The nanobody covered a patch of the archaeal DNA-directed RNA polymerase subunit Rpo11 where a helix leads through an acidic loop into a strand, presenting hydrophobic side chains among charged ones.

Target sequence: MELQLLDKDKDSIRIQLLDADMTLVQPIINELIKDEGVDEVRHITGHPELDLPVLSIKVNNGKPQTALKRAAKTLSNEYKEALENLK

Starting nanobody: QLQLVESGGGLVQAGGSMRLSCAASGTLDIYAMGWHRQAPGKQRELVARIGERWIRYDDSVKGRFTISRDNTKNTVYLQMNSLKVEDTAVYYCAAIVFLQTGITYRRTEYWGQGTQVTVSS

Predicted complex (target, then binder):
């Protein structure tokens, strides 16, 4: 899954999800809202055939891109653990 | 709607210990729970907060207080050891949820009514 930065402010960031399967967006949101520093998450879809999904993340502490990195890392670890348990 | 009920407060001598409990009831999924305190004439301040993957303590209580939650995540506890007179305050339970309005998930806090903790010398 590839990301493109669209916009960056002091406490918020907008990122477009490139080549994203739409079913992966909700898990990322669920992890983001578990982060202590995250105040708001918006999921903007636009026209489904013309626009790729956009996430807007606002934080009250730290940097919004760091919160996104933590969420992505957590999901990656959860998938790795699930694969190991199937053995 | 979410209701928070604190218990366990009271009078204790300096150097003593006390345990606070807070039970949450309602239909909302709780993301994090914690404790704040307010001494007379002062602003309410964070004491400790616990989320699924993190714990935060105020520096003034670190090493003396321990926050924990049961496996259901609907009840939070604050174990207070080595209590000092300056720990005297009303202790408020707080819960954090994310409410969805349209495309927006926004952090929202609910509060209990508070329980008095008095530490005497």
């Amino acid at each position: 899954m590839e990301l493109q930065l669209l916009d960056k402010d002091k406490d918020s960031i907008r990122i477009q999800l490139l080549d994203a399967d739409m079913t992966l967006v909700q898990p990322i949101i669920n992890e983001l809202i578990k982060d202590e520093g995250v105040d708001e998450v918006r999921h903007i879809t636009g026209h489904p055939e013309l626009d790729l999904p956009v996430l807007s993340i606002k934080v009250n502490n730290g940097k919004p891109q760091t919160a996104l990195k933590r969420a992505a890392k957590t999901l990656s670890n959860e998938y790795k653990e699930a694969l190991e348990n199937l053995k | 709607q979410l209701q928070l009920v604190e218990s366990g407060g009271g009078l204790v001598q300096a150097g003593g210990s006390m345990r606070l409990s807070c039970a949450a009831s309602g239909t909302l999924d709780i993301y994090a729970m914690g404790w704040h305190r307010q001494a007379p004439g002062k602003q309410r301040e964070l004491v400790a907060r616990i989320g699924e993957r993190w714990i935060r303590y105020d520096d003034s209580v670190k090493g003396r207080f321990t926050i924990s939650r049961d496996n259901t995540k609907n009840t939070v506890y604050l174990q207070m050891n080595s209590l000092k007179v300056e720990d005297t305050a009303v202790y408020y339970c707080a819960a954090i949820v994310f409410l969805q309005t349209g495309i927006t998930y926004r952090r929202t806090e609910y509060w209990g009514q508070g329980t008095q903790v008095t530490v005497s010398s």

Residues were numbered sequentially along each chain, without an antibody scheme. In the starting model, CDR3 lay along the target strand from Asp39 to His43, while CDR1 and CDR2 gathered around target Ile33, Lys34 and Glu36. All structures were predicted, and every effect came from comparing computed interface scores rather than from measurement. Each mutant was made from, and judged against, the best design so far, called the template. Mutations always refer to the nanobody.

## Mutant 1

Glu52 to Leu with Tyr105 to Phe was predicted to destabilize the complex greatly. Glu52 had formed a salt bridge with target Lys34, while Tyr105 lay against target Ile29 and Val41. The mutant could not be placed reliably. Leucine lacks the charge and phenylalanine the hydroxyl, and either loss may have mattered.

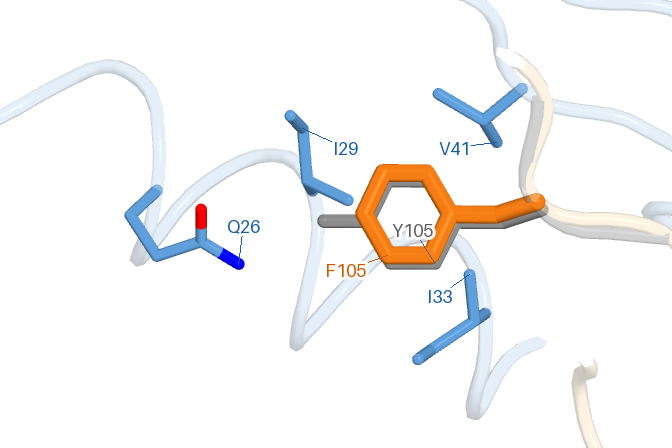
Tyr105 to Phe near target Gln26, Ile29, Ile33 and Val41, with the old side chain gray, the new one orange and target residues blue. The close-ups each come from a single predicted structure, whose polar contacts are dashed; some don't hold up in repeat predictions, and the text doesn't count them.

## Mutant 2

Combining Arg49 to His with Arg53 to Trp had a strongly negative predicted effect. Arg49 had no consistent partner, but Arg53 had formed salt bridges with target Glu31 and Glu78, which tryptophan cannot make. No dependable binding mode emerged, leaving the cause unresolved.

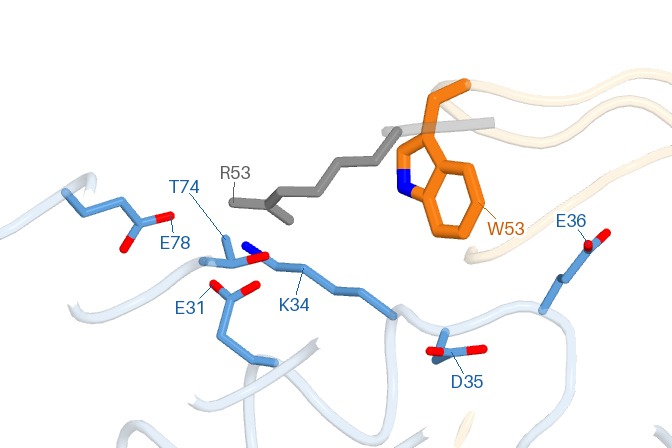
Arg53 to Trp among target Glu31, Lys34, Thr74 and Glu78.

## Mutant 3

Arg53 to Gln plus Thr104 to Asp was far inferior by the score. Glutamine removed the charge facing target Glu31 and Glu78, and aspartate put an acid where threonine had rested on target Glu40 and Arg42. Repulsion from that glutamate may have contributed, but the mutant's placement was too uncertain to tell.

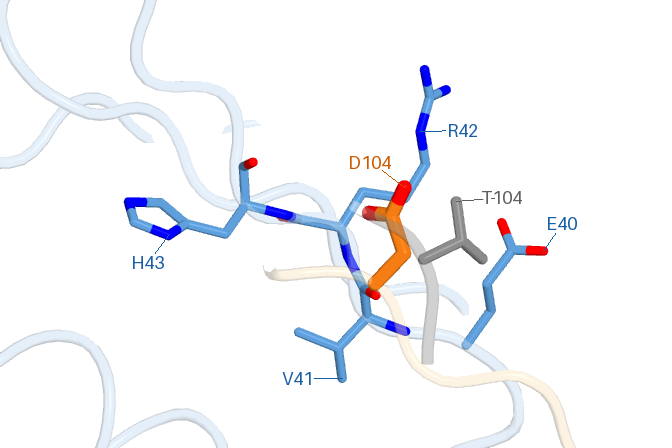
Thr104 to Asp, overlaid on the template's pose, beside target Glu40 and Arg42.

## Mutant 4

Tyr31 to Asn with Trp54 to Thr was predicted to stabilize the complex, and this mutant became the template. Tyr31 had leaned on target Ile33 and Lys34, whereas Asn31 hydrogen-bonded to the backbone of target Ile33. Thr54 lost tryptophan's hydrogen bond to the target Lys34 backbone and only grazed target Glu36, which gained a salt bridge with nanobody Arg49. The new polar contacts may have outweighed the losses, though neither mutation could be credited alone.

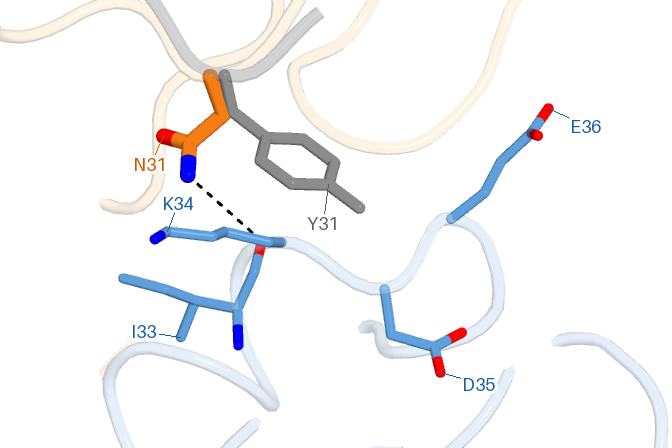
Tyr31 to Asn beside target Ile33 and Lys34.

## Mutant 5

The predicted effect of Arg53 to Asn was negative. Arginine had paired with target Glu31 and Glu78 and lain against target Lys34 despite their like charges. Asparagine scarcely reached target Glu31 and Lys34, suggesting that it was too short to supply either polar contacts or packing.

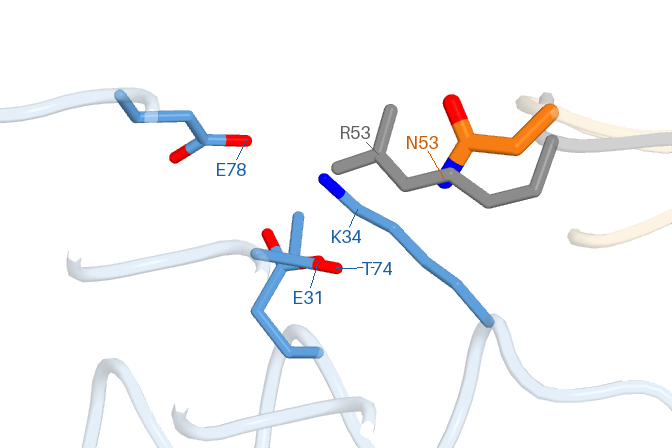
Arg53 to Asn with target Glu31, Lys34, Thr74 and Glu78.

## Mutant 6

Phe98 to Tyr together with Tyr105 to Glu scored as far inferior to the template. Phe98 had covered target Ile33, Val38 and Asp39, and Tyr105 had covered target Ile29 and Val41. No reliable arrangement was found for the mutant. Burying a hydroxyl or a charge on this largely hydrophobic surface was probably costly.

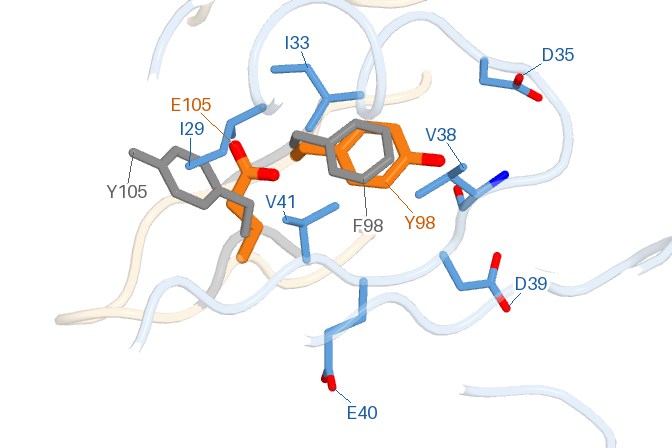
Phe98 to Tyr and Tyr105 to Glu, overlaid on the template's pose, near target Ile29, Ile33, Val38 and Val41.

## Mutant 7

Arg56 to Asn had an essentially neutral predicted effect and was not kept. A salt bridge with target Glu36 gave way to a hydrogen bond with the same residue, so an uncharged polar partner apparently served about as well.

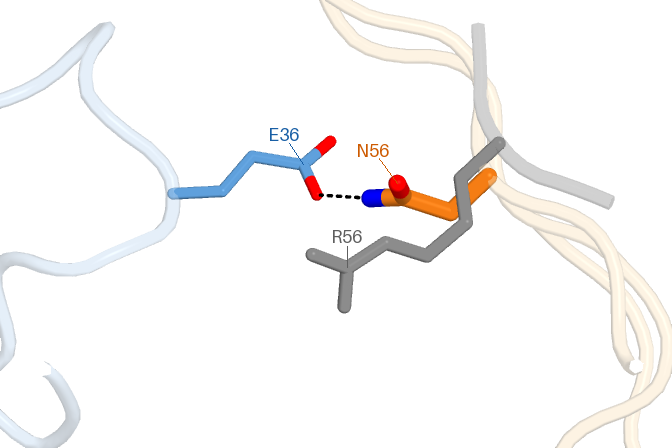
Arg56 to Asn facing target Glu36.

## Mutant 8

Ile103 to Gly was superior by the score and was carried forward. The backbone hydrogen bond with target His43 persisted, while Phe98 lost its packing against target Asp39, and Tyr105 against target Val41. These contacts did not explain the gain. Glycine's flexibility may have eased the fit of CDR3 to the strand.

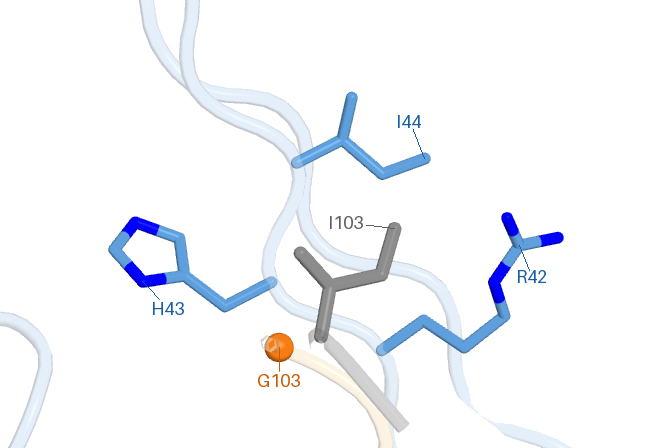
Ile103 to Gly alongside target Arg42, His43 and Ile44.

## Mutant 9

Thr104 to Asn was predicted to destabilize the complex. Yet asparagine kept the packing against target Glu40 and Arg42 and added a hydrogen bond to the former, while Tyr105 again rested on target Val41. The contacts offered no reason for the decline, although β-branched threonine generally suits an extended backbone better.

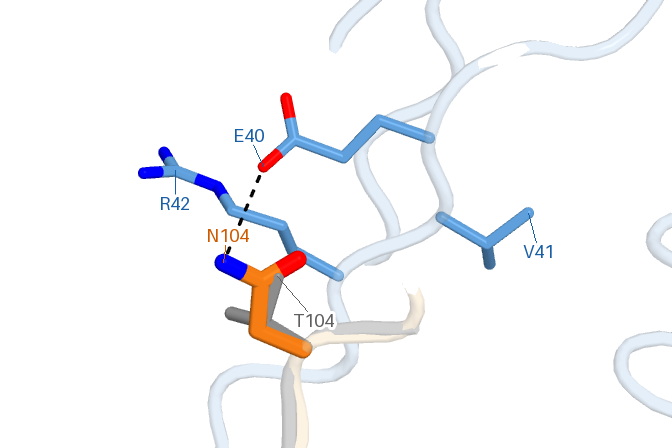
Thr104 to Asn against target Glu40, Val41 and Arg42.

## Mutant 10

For Arg53 to Tyr with Thr54 to Trp, the predicted effect was positive, and both entered the template. Tyr53 gave up the salt bridges with target Glu31 and Glu78 but stayed against target Lys34, now without a like charge. The restored Trp54 hydrogen-bonded to that lysine's backbone and covered target Glu36, which lost its salt bridge with nanobody Arg49. Phe98 also regained contact with target Asp39. Reduced repulsion, fuller packing or both could account for the gain.

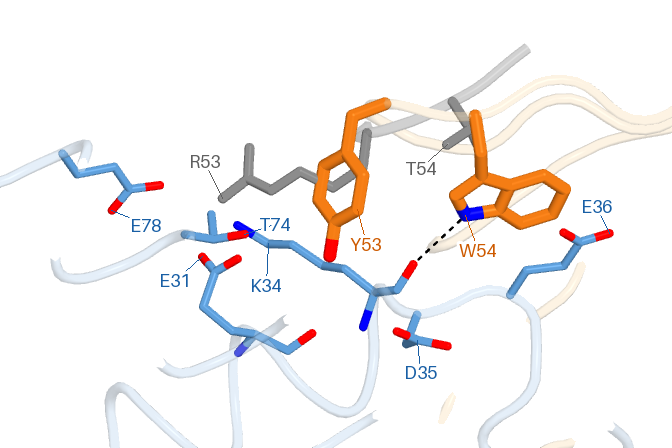
Arg53 to Tyr and Thr54 to Trp around target Glu31, Lys34, Glu36 and Glu78.

## Mutant 11

Trp54 to Arg plus Arg106 to Lys was inferior by the score. Arg54 traded tryptophan's contacts for a salt bridge with target Glu36, while Lys106 lost the bridge to target Glu40 and only brushed the strand. The salt bridge from Glu52 to target Lys34 and the contact of Phe98 with target Asp39 also disappeared. The new charge pair seemingly could not offset these losses.

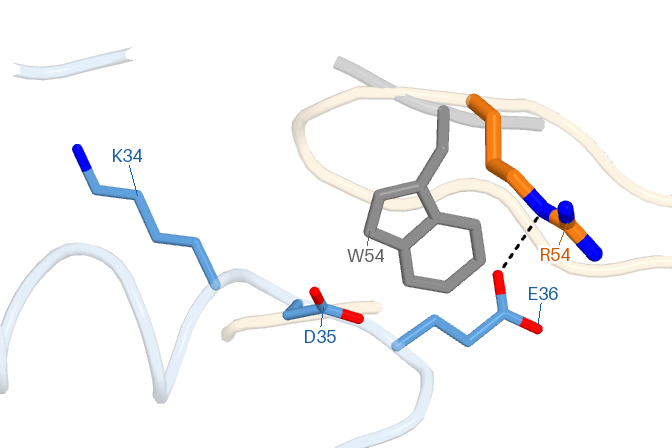
Trp54 to Arg beside target Lys34, Asp35 and Glu36.

## Mutant 12

Pairing Trp54 to Thr with Phe98 to Trp was predicted to destabilize the complex severely, and no trustworthy binding geometry remained. Threonine removed the ring that had met target Lys34 and Glu36, and Trp98 may have been too bulky for phenylalanine's place against target Ile33, Val38 and Asp39.

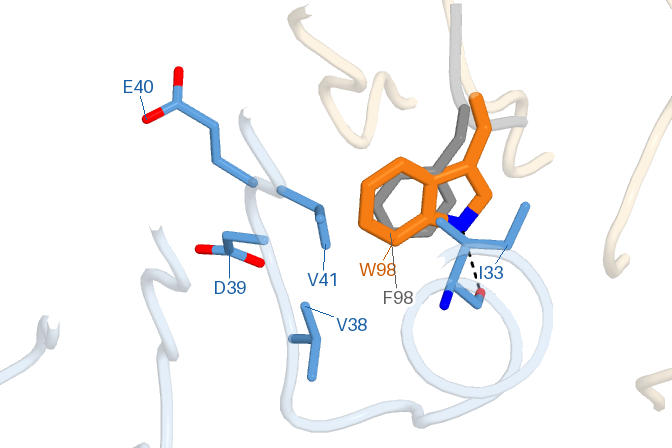
Phe98 to Trp near target Ile33, Val38 and Asp39.

## Mutant 13

Gly103 to Ser with Tyr105 to Trp was about equivalent by the score, so the template stood. Both positions kept their backbone hydrogen bonds. Ser103 added packing and a hydrogen bond at target His43, and Tyr53 gained a hydrogen bond to target Glu78. Trp105 lost a hydrogen bond that the template's tyrosine made to target Gln26, but reached target Ile33 as well as Ile29. Gains and losses may have cancelled.

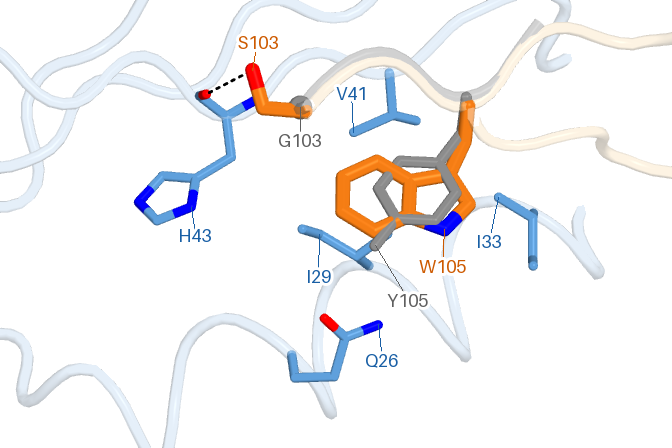
Gly103 to Ser and Tyr105 to Trp with target Gln26, Ile29, Ile33, Val41 and His43.

## Mutant 14

Asp29 to Ser combined with Trp54 to Thr had a negative predicted effect. Neither Asp29 nor Ser29 engaged the target consistently. Thr54 replaced tryptophan's packing and backbone contact with a hydrogen bond to target Glu36. Glu52 lost its salt bridge with target Lys34, although Arg107 gained one with target Asp39. Removal of the tryptophan seemed the likelier cause but was not tested alone.

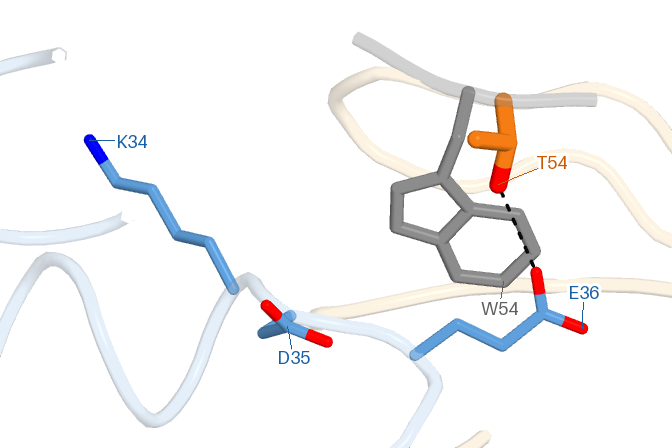
Trp54 to Thr beside target Lys34, Asp35 and Glu36.

## Mutant 15

Arg107 to Ser was far inferior by the score. Serine preserved arginine's backbone hydrogen bond and packing with target Asp39 and even added hydrogen bonds to it, so the contacts left the drop unexplained. A long, positive side chain may have complemented this acidic region more broadly.

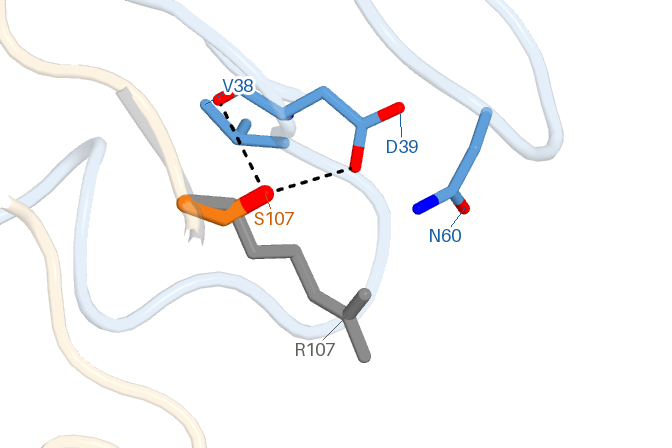
Arg107 to Ser near target Val38, Asp39 and Asn60.

## Mutant 16

Asn31 to Asp with Arg107 to His was predicted to destabilize the complex greatly. The original residues had hydrogen-bonded to the backbone of target Ile33 and Asp39, respectively, but the mutant's position was uncertain. Both mutations made the nanobody more negative, which plausibly suited the acidic surface poorly.

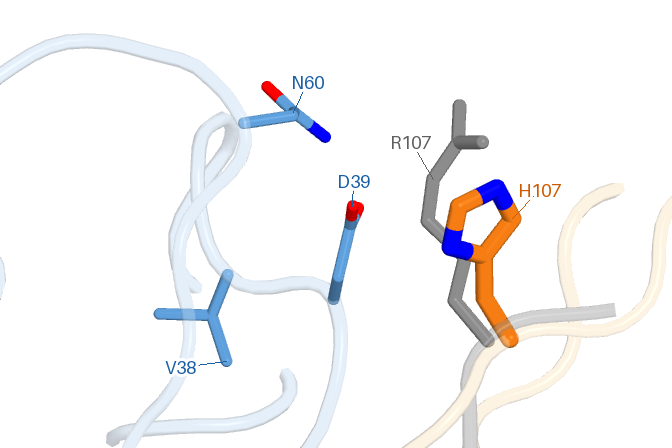
Arg107 to His, overlaid on the template's pose, near target Val38, Asp39 and Asn60.

## Mutant 17

The predicted effect of Trp54 to Asn with Arg106 to Tyr was strongly negative. Trp54 had engaged target Lys34 and Glu36, and Arg106 had formed a salt bridge with target Glu40. No convincing complex was modelled, perhaps because CDR2 and CDR3 lost support together.

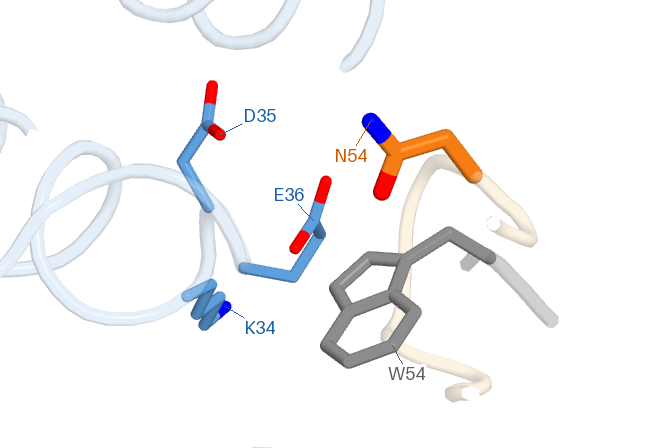
Trp54 to Asn beside target Lys34, Asp35 and Glu36.

## Final design

Mutant 10 was the best overall and far superior to the start by the score, with a moderately confident predicted interface. Its net mutations were Tyr31 to Asn, Arg53 to Tyr and Ile103 to Gly.

Final nanobody: QLQLVESGGGLVQAGGSMRLSCAASGTLDINAMGWHRQAPGKQRELVARIGEYWIRYDDSVKGRFTISRDNTKNTVYLQMNSLKVEDTAVYYCAAIVFLQTGGTYRRTEYWGQGTQVTVSS

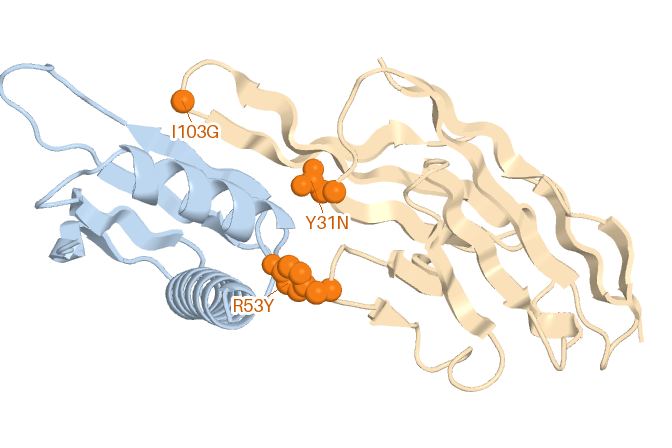
The final complex, with the target pale blue, the nanobody pale orange and side chains differing from the start as orange spheres.

## What the predictions favored

The predictions favored a CDR3 whose backbone at positions 103, 105 and 107 paired with target His43, Val41 and Asp39. Along it, they preferred a small residue at 103, threonine at 104, and arginines at 106 and 107 beside target Glu40 and Asp39. Phe98 and an aromatic residue at 105 covered the hydrophobic surface of target Ile29, Ile33 and Val38.

Near the end of the helix, the favored combination placed Asn31 on the backbone of target Ile33, acidic Glu52 and aromatic Tyr53 against target Lys34, and Trp54 across target Lys34 and Glu36. That glutamate accepted either arginine or asparagine from nanobody position 56.

Single mutations argued against Asn53, Asn104 and especially Ser107. Less directly, paired mutations argued against adding acids, changing Phe98, or giving up Glu52, Arg106 or, in the final template, Trp54. Extra hydrogen bonds alone did not ensure a better predicted complex.